A nanobody against a Sel1 repeat-containing protein from Ectothiorhodospira

We start with a nanobody that lays its CDR1 and CDR3 loops across the helices of its target, a Sel1 repeat-containing protein from Ectothiorhodospira. All the structures are computational predictions, and the effects are calculated at the binding interface, not measured.

Here is the nanobody: QVQLVESGGGMVQPGGSLRLSCAASGFPFSLVNLSWVRRAPGKGPEWVSTIRRDPDDKSYADSVKGRFTISRDNAKNTLYLQMNSLKPEDTALYYCARRLEIGGIIYYDHWGQGTQVTVSS

And here is the target: MNRNITLDTAERLTGLSRRTLRRRLAVDMPRQERLRRVDKGYIPLRCLRGDLPGDLGPEDERVIVLADQGYAEAQHHVALMLMEAGFSDLAIYWLEQAAAQDYPDAMHWLGRCHVSGEGVEEDEIRGLDWLRRAAAKGHIISQKQLEGLSPMYVFGQDRL

The two are predicted to dock like this:
Amino acid sequence: MNRNITLDTAERLTGLSRRTLRRRLAVDMPRQERLRRVDKGYIPLRCLRGDLPGDLGPEDERVIVLADQGYAEAQHHVALMLMEAGFSDLAIYWLEQAAAQDYPDAMHWLGRCHVSGEGVEEDEIRGLDWLRRAAAKGHIISQKQLEGLSPMYVFGQDRL
Amino acid sequence: QVQLVESGGGMVQPGGSLRLSCAASGFPFSLVNLSWVRRAPGKGPEWVSTIRRDPDDKSYADSVKGRFTISRDNAKNTLYLQMNSLKPEDTALYYCARRLEIGGIIYYDHWGQGTQVTVSS
């Protein structure tokens, strides 16, 4: 299934420049289709398969398209996908997009990233502020973390 | 909003069987890893089993290996734990949890309320 996303999303998903993305379009598509897509600022996901983590299936592609369309749950999932693949610096943008929509899981993870310096420079004050915002939206783990409860609910189970 | 709701617990005699279910909503269920974690009375949490987004990628704690089977039905957004040959030491509150592995560290970022399993004569 061929799915399309904006060039802006492709940059934020892969870290590739627009020039590189346009080169991918030139290699992958018939010339007439390329011209229409460049005019509209879109790129097919198939052009990016080598630049995306893991073997992405149709449901992964559906979630990526929803993230491009601005759905906070999907943006948060894209952030988690990037973090699990070791691209936490790219994940920050997606956490910010979802957190700006008051998505509590994204607020929590953005707070965690600032506290630990994962994908951003360490900033405990900013990180705690994000955790308080997530807690205010009912995020249970953030509430327990601010209360000083066990990391078993919040951070890694030891290597089980 | 992420929700995980466990069910299927109850009282059973030693050697009996139970099947736990966990109904999930609010996230792309088929794309995530999931675990069962249990808490016996007066004890801390104990990892029981994990199934990854590849449903054939399963792992078990030594204490349950060969007796418990984890599975998932992505069409129903449901996680299962089939528990056979139950022992009194399996008595616990059983939780369904969403599992993340980031930088080699394991996180359980959402939990259900748990379902009680009691194994006694």
């Amino acid at each position: 299934m061929n799915r399309n996303i904006t060039l802006d999303t492709a940059e934020r998903l892969t870290g590739l420049s627009r020039r590189t993305l346009r080169r991918r379009l030139a290699v992958d598509m018939p010339r007439q289709e390329r011209l229409r897509r460049v005019d509209k600022g879109y790129i097919p996901l198939r052009c990016l398969r080598g630049d995306l983590p893991g073997d992405l299936g149709p449901e992964d592609e559906r979630v990526i398209v929803l993230a491009d369309q601005g759905y906070a749950e999907a943006q948060h999932h894209v952030a988690l996908m990037l973090m699990e693949a070791g691209f936490s610096d790219l994940a920050i943008y997606w956490l910010e997009q979802a957190a700006a929509q008051d998505y509590p899981d994204a607020m929590h993870w953005l707070g965690r990233c600032h506290v630990s310096g994962e994908g951003v420079e360490e900033d405990e004050i900013r990180g705690l502020d994000w955790l308080r915002r997530a807690a205010a939206k009912g995020h249970i783990i953030s509430q327990k973390q601010l209360e000083g409860l066990s990391p078993m609910y919040v951070f890694g189970q030891d290597r089980l | 909003q992420v929700q995980l709701v466990e069910s299927g617990g109850g009282m059973v005699q030693p050697g009996g069987s139970l099947r736990l279910s966990c109904a999930a909503s609010g996230f792309p269920f088929s794309l995530v890893n999931l675990s069962w974690v249990r808490r016996a009375p007066g004890k801390g949490p104990e990892w029981v089993s994990t199934i990854r987004r590849d449903p054939d990628d399963k792992s078990y704690a030594d204490s349950v290996k060969g007796r418990f089977t984890i599975s998932r039905d992505n069409a129903k957004n449901t996680l299962y734990l089939q528990m056979n040959s139950l022992k009194p030491e399996d008595t616990a509150l059983y939780y369904c949890a969403r599992r993340l592995e980031i930088g080699g560290i394991i996180y359980y970022d959402h939990w259900g309320q748990g379902t009680q399993v009691t194994v006694s004569s």

Numbering runs sequentially along each chain, without an antibody scheme. In CDR1, the binder's P28 and L31 rest against the target's V63 and H77. In CDR2, R53 forms a salt bridge with target D60. In CDR3, R98 pairs with target D105, while L100, I102 and Y107 gather around target W109. Each trial modifies the best design so far, which we call the parent, and is compared with it.

Trial 1 is Y107I, and the predicted effect is strongly negative. The parent's tyrosine lies against target W109, R112 and G156 and hydrogen-bonds to R112. With isoleucine, the nanobody cannot be placed confidently, which suggests that this parent relies on the ring, its hydroxyl or both.

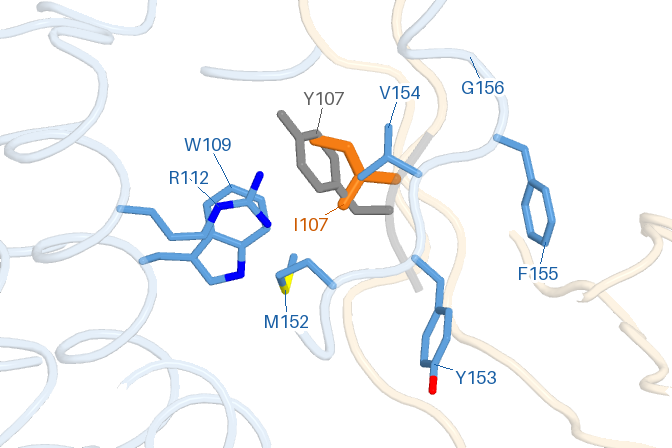
Y107I, with the old side chain in gray, the new one in orange, and target residues including W109, R112 and G156 in blue. In every panel, a dashed line is a polar contact in that particular model; only those that persist from model to model count as bonds in the text.

Trial 2, R53A in CDR2, has a large negative predicted effect. Alanine has neither the reach nor the charge to pair with target D60, and losing that salt bridge is the likely reason no reliable complex emerges.

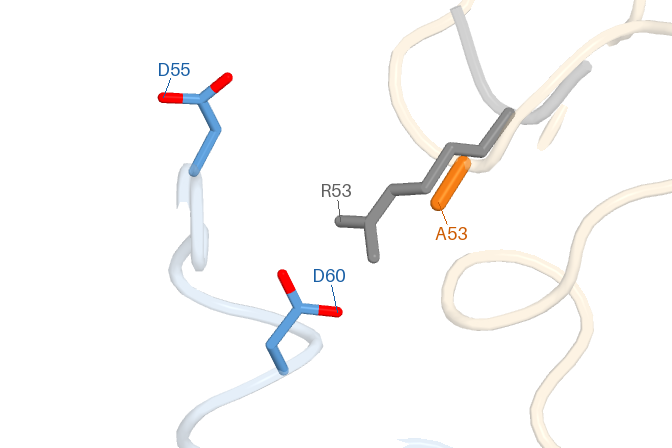
R53A beside target D55 and D60.

In trial 3 we have L31N+Y107T, and the prediction is sharply negative. The leucine touched target E59, D60, V63 and H77, and the tyrosine leaned on W109. Both become small polar residues and the docking turns uncertain, but we cannot divide the blame between them.

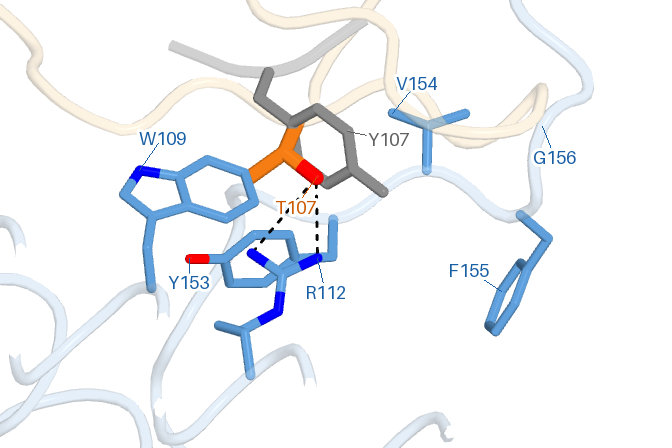
Y107T with target W109, R112 and Y153 through G156.

Trial 4 puts P28L into CDR1, with a negative predicted effect. Proline sat against target V63 and H77, while the leucine variant has no dependable placement. Perhaps a branched aliphatic side chain fits this surface poorly.

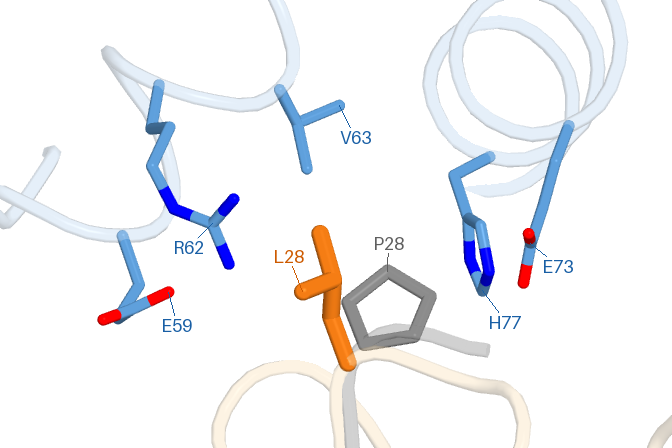
P28L near target V63, E73 and H77.

For trial 5, D109N in CDR3, the predicted effect is strongly negative. The binder's aspartate only grazes target W109 and I141, so its contacts do not explain why the complex becomes uncertain. Asparagine is nearly the same size, which hints that the charge matters.

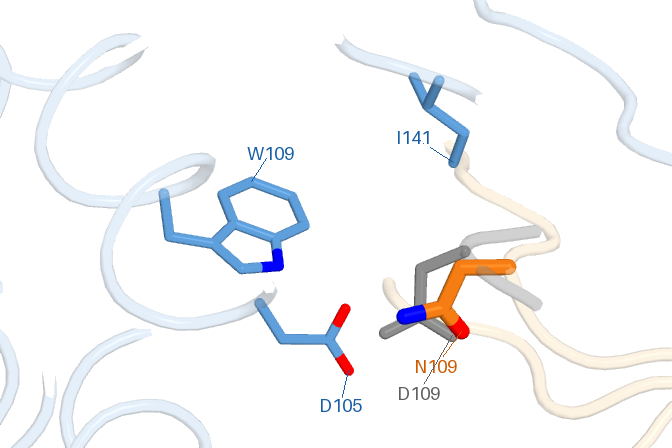
The binder's D109N near target D105, W109 and I141.

Trial 6 is R53K, and its predicted effect is about neutral. Lysine keeps the salt bridge to target D60, and the binder's I106 picks up a contact with target D158. Set beside alanine, this suggests that a positive charge on a long side chain is what counts. With no clear gain, the parent keeps arginine.

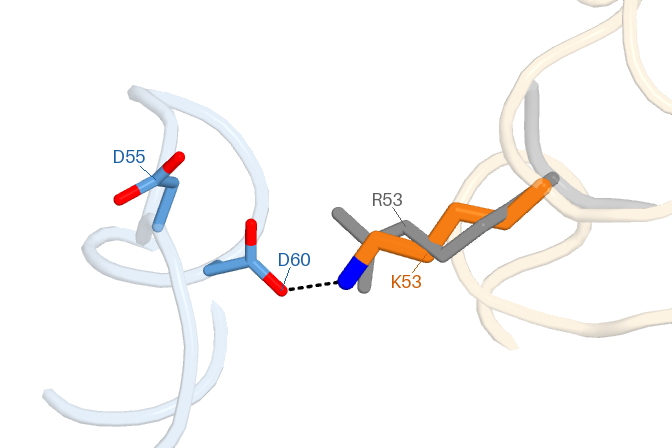
R53K beside target D55 and D60.

Trial 7 combines I102T+D109S and comes out strongly negative in the prediction. The isoleucine nestled against target M83, E84 and W109, while the aspartate made only glancing contact. The variant gives up both nonpolar surface and a charge, and either loss could account for its doubtful placement.

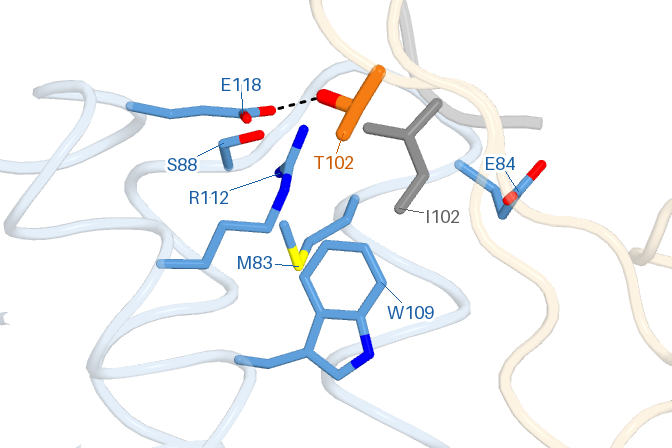
I102T among target M83, E84, W109 and R112.

With R53L+R98Y in trial 8, we see a large negative predicted effect. Neither new residue can form the salt bridge its arginine made, to target D60 and D105 respectively, and no convincing arrangement appears. R53A suggests that losing the charge at 53 could be enough, so we learn little about position 98.

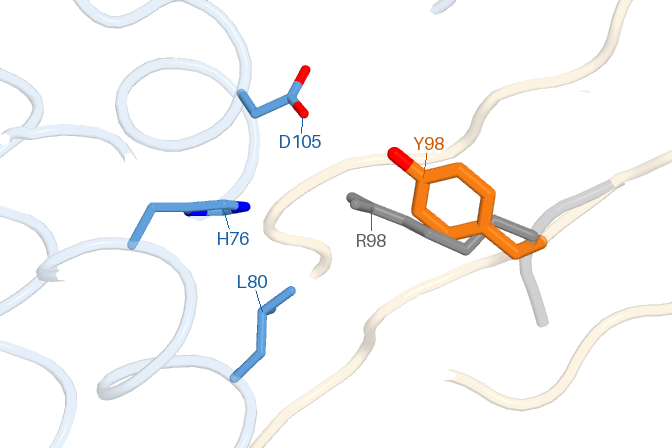
R98Y, overlaid on the parent's pose, with target H76, L80 and D105.

Trial 9 makes the substitution L31Y, and the predicted effect is heavily negative. Leucine fitted among target E59, D60, V63 and H77. A larger, rigid ring may crowd that space, though we have no trustworthy structure to confirm it.

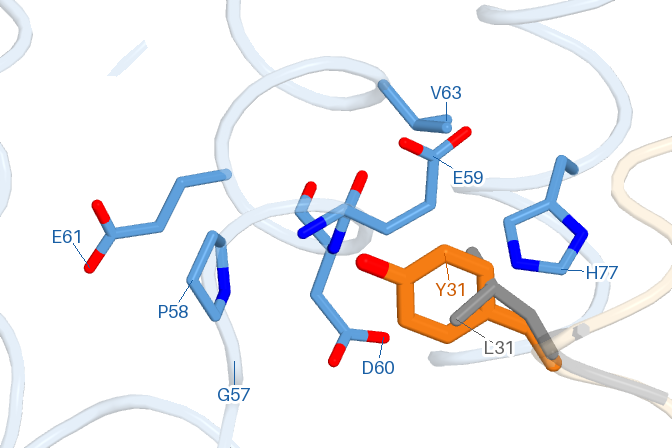
L31Y, overlaid on the parent's pose, among target E59, D60, V63 and H77.

In trial 10, Y108I in CDR3 gives a negative prediction. The tyrosine only brushes target I141, yet replacing it leaves the binding mode unresolved. The contacts offer no clear explanation.

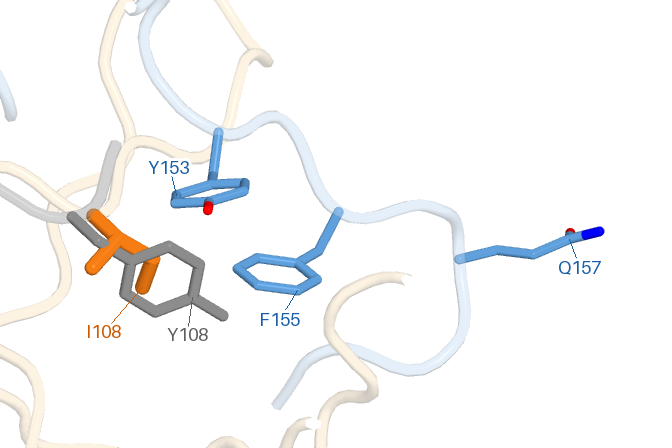
Y108I near target Y153, F155 and Q157.

Trial 11 is L100I+Y107F, whose predicted effect is strongly negative. Leucine lay against target L80 and W109, and isoleucine moves its branch closer to the backbone. Phenylalanine keeps the ring at 107 but lacks the hydroxyl, the likely partner of target R112. Both changes look conservative, and either or both may have unsettled the complex.

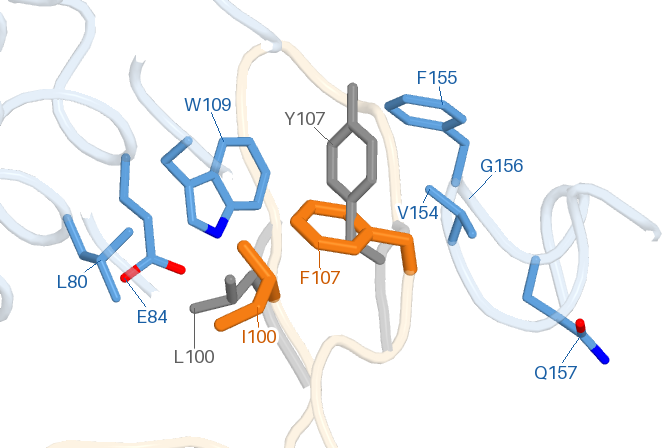
L100I+Y107F, overlaid on the parent's pose, with target L80, E84, W109 and G156.

For I105T in trial 12, the prediction is essentially unchanged. This CDR3 isoleucine has no consistent partner on the target, and threonine merely skims target D158. The position seems peripheral, and the substitution is not kept.

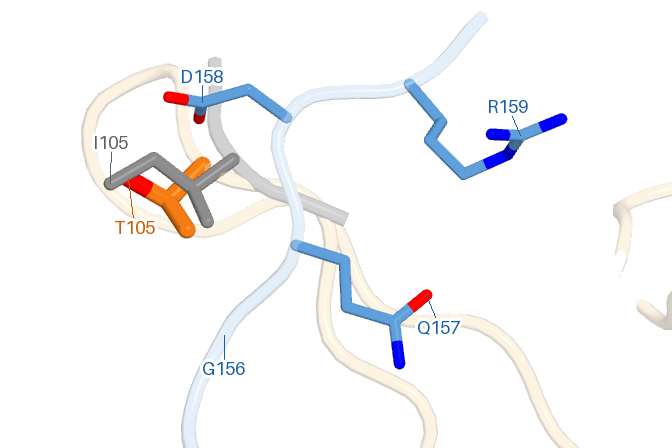
I105T beside the target loop from G156 to R159.

Trial 13 brings L100N+E101A, with a large negative predicted effect. Asparagine puts a polar amide where leucine met target L80 and W109. The binder's E101 bonded to target E84 through backbone, which alanine might preserve. That makes position 100 the likelier cause of the uncertain docking, though this trial does not isolate it.

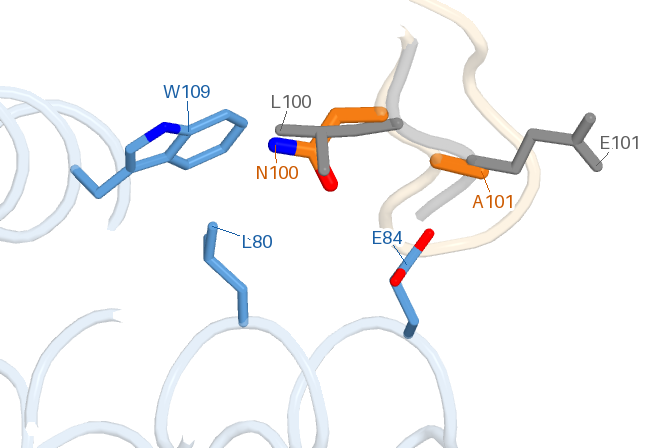
L100N+E101A, overlaid on the parent's pose, with target L80, E84 and W109.

Trial 14 takes I102T alone, and the predicted effect is strongly negative. No reliable complex forms, so this substitution would have sufficed for the loss in trial 7. Threonine is branched like isoleucine but shorter and polar, and it probably covers target M83 and W109 less well.

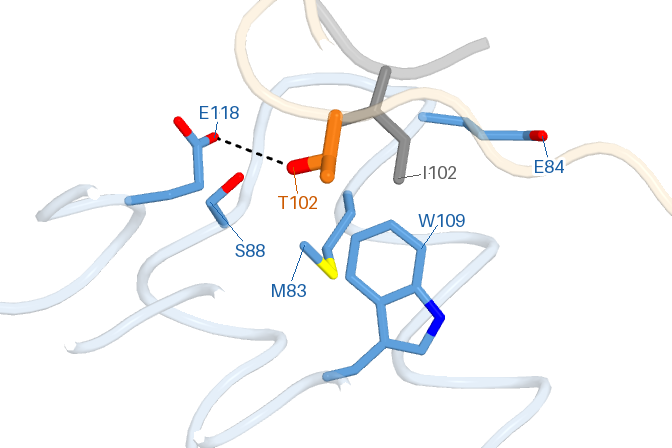
I102T with target M83, E84, S88 and W109.

In trial 15, Y107A, the prediction is sharply negative. A methyl group can hardly replace the tyrosine's contacts with target W109, R112 and G156, and the nanobody's position becomes unclear. As with isoleucine, this parent seems to have too little support elsewhere to absorb the loss.

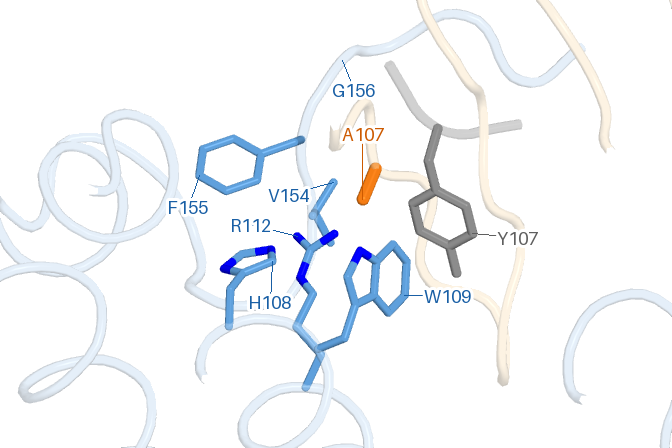
Y107A near target W109, R112 and G156.

Trial 16 is P28Y+Y107I, and the predicted effect is strongly positive. Y28 keeps the proline's contacts with target V63 and H77 and extends to E73 and A74. I107 retains only target W109. Elsewhere, the binder's H110 meets target H139 and its W111 meets target I141, while its L31 slips off V63.

Now think back to trial 1, where Y107I alone was strongly negative. The two variants differ only by P28Y, so that substitution makes the difference in this background. A broad, flat ring plausibly covers the helical surface better than proline or leucine, anchoring CDR1 well enough to make Y107 dispensable. We cannot tell whether I107 itself helps. Both substitutions pass into the new parent.

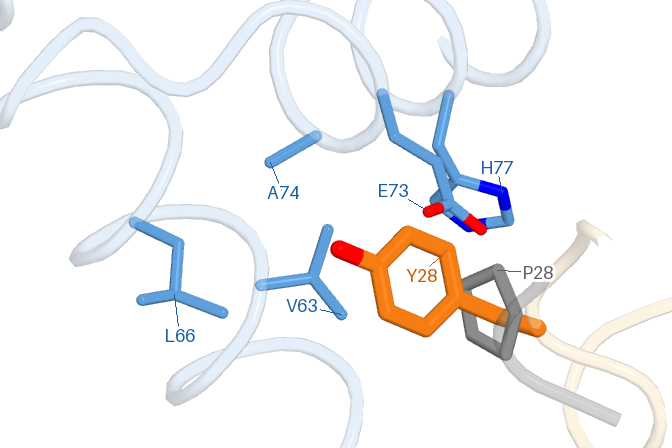
P28Y among target V63, L66, E73, A74 and H77.

Trial 17 adds R98Y to that parent, and the predicted effect is positive. The salt bridge to target D105 goes, the tyrosine settles against target L80, and the nanobody shifts. Binder V2 gains a backbone hydrogen bond to D105, and L31 returns to target V63. Binder D109 trades its hydrogen bond and packing with target W109 for a salt bridge to R112, and I107 also leaves W109. The gain probably reflects this whole rearrangement. R98Y is kept, and the result points further toward R53L as the trouble in trial 8, although the parents differ.

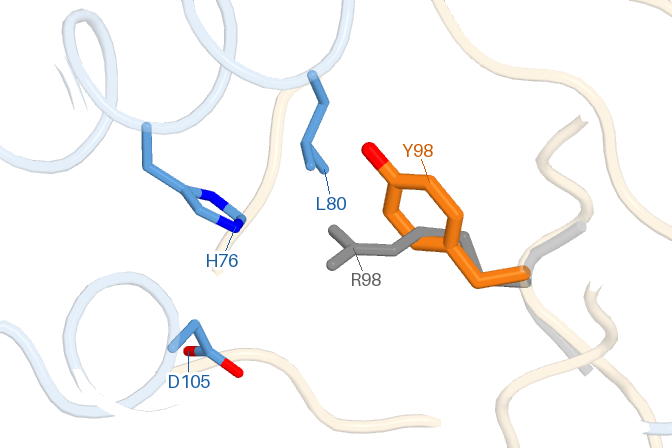
R98Y with target H76, L80 and D105.

Our best design is therefore P28Y+R98Y+Y107I, with a confidently modelled interface and a large positive predicted effect relative to the start. Its sequence is: QVQLVESGGGMVQPGGSLRLSCAASGFYFSLVNLSWVRRAPGKGPEWVSTIRRDPDDKSYADSVKGRFTISRDNAKNTLYLQMNSLKPEDTALYYCAYRLEIGGIIIYDHWGQGTQVTVSS

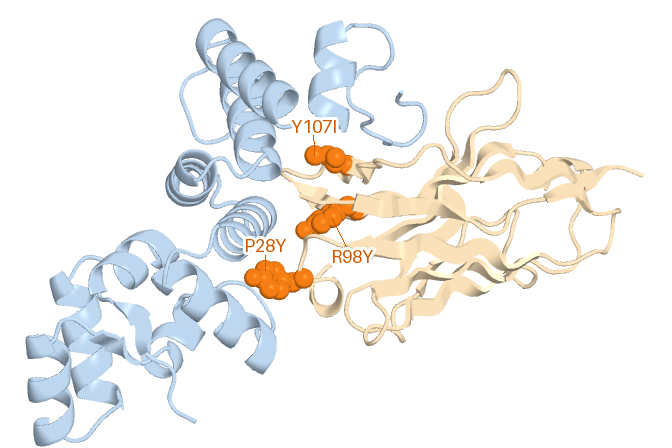
The final complex, with the target in pale blue, the binder in pale orange and the side chains of P28Y+R98Y+Y107I as orange spheres.

So what does this target want from a binder? In CDR1, the predictions favor tyrosine at 28, spread over target V63, E73, A74 and H77, with leucine nearby at 31. In CDR2, they favor arginine or lysine at 53, facing target D60. In CDR3, they favor leucine at 100 and isoleucine at 102 on the patch formed by target L80, M83, E84 and W109. In the final setting they also favor tyrosine at 98 against target L80, with aspartate at 109 paired to target R112. Around that core, the binder's V37, P45 and Y108 surround target F155, and its W111 rests on target I141.

The predictions argue against removing the charge at binder position 53 or 109, and against leucine at 28, tyrosine at 31, isoleucine at 108, or a small polar residue at 102 and probably at 100. Position 105 tolerates threonine. At 107, they favor keeping tyrosine unless the interface has other support, as it appears to with tyrosine at 28.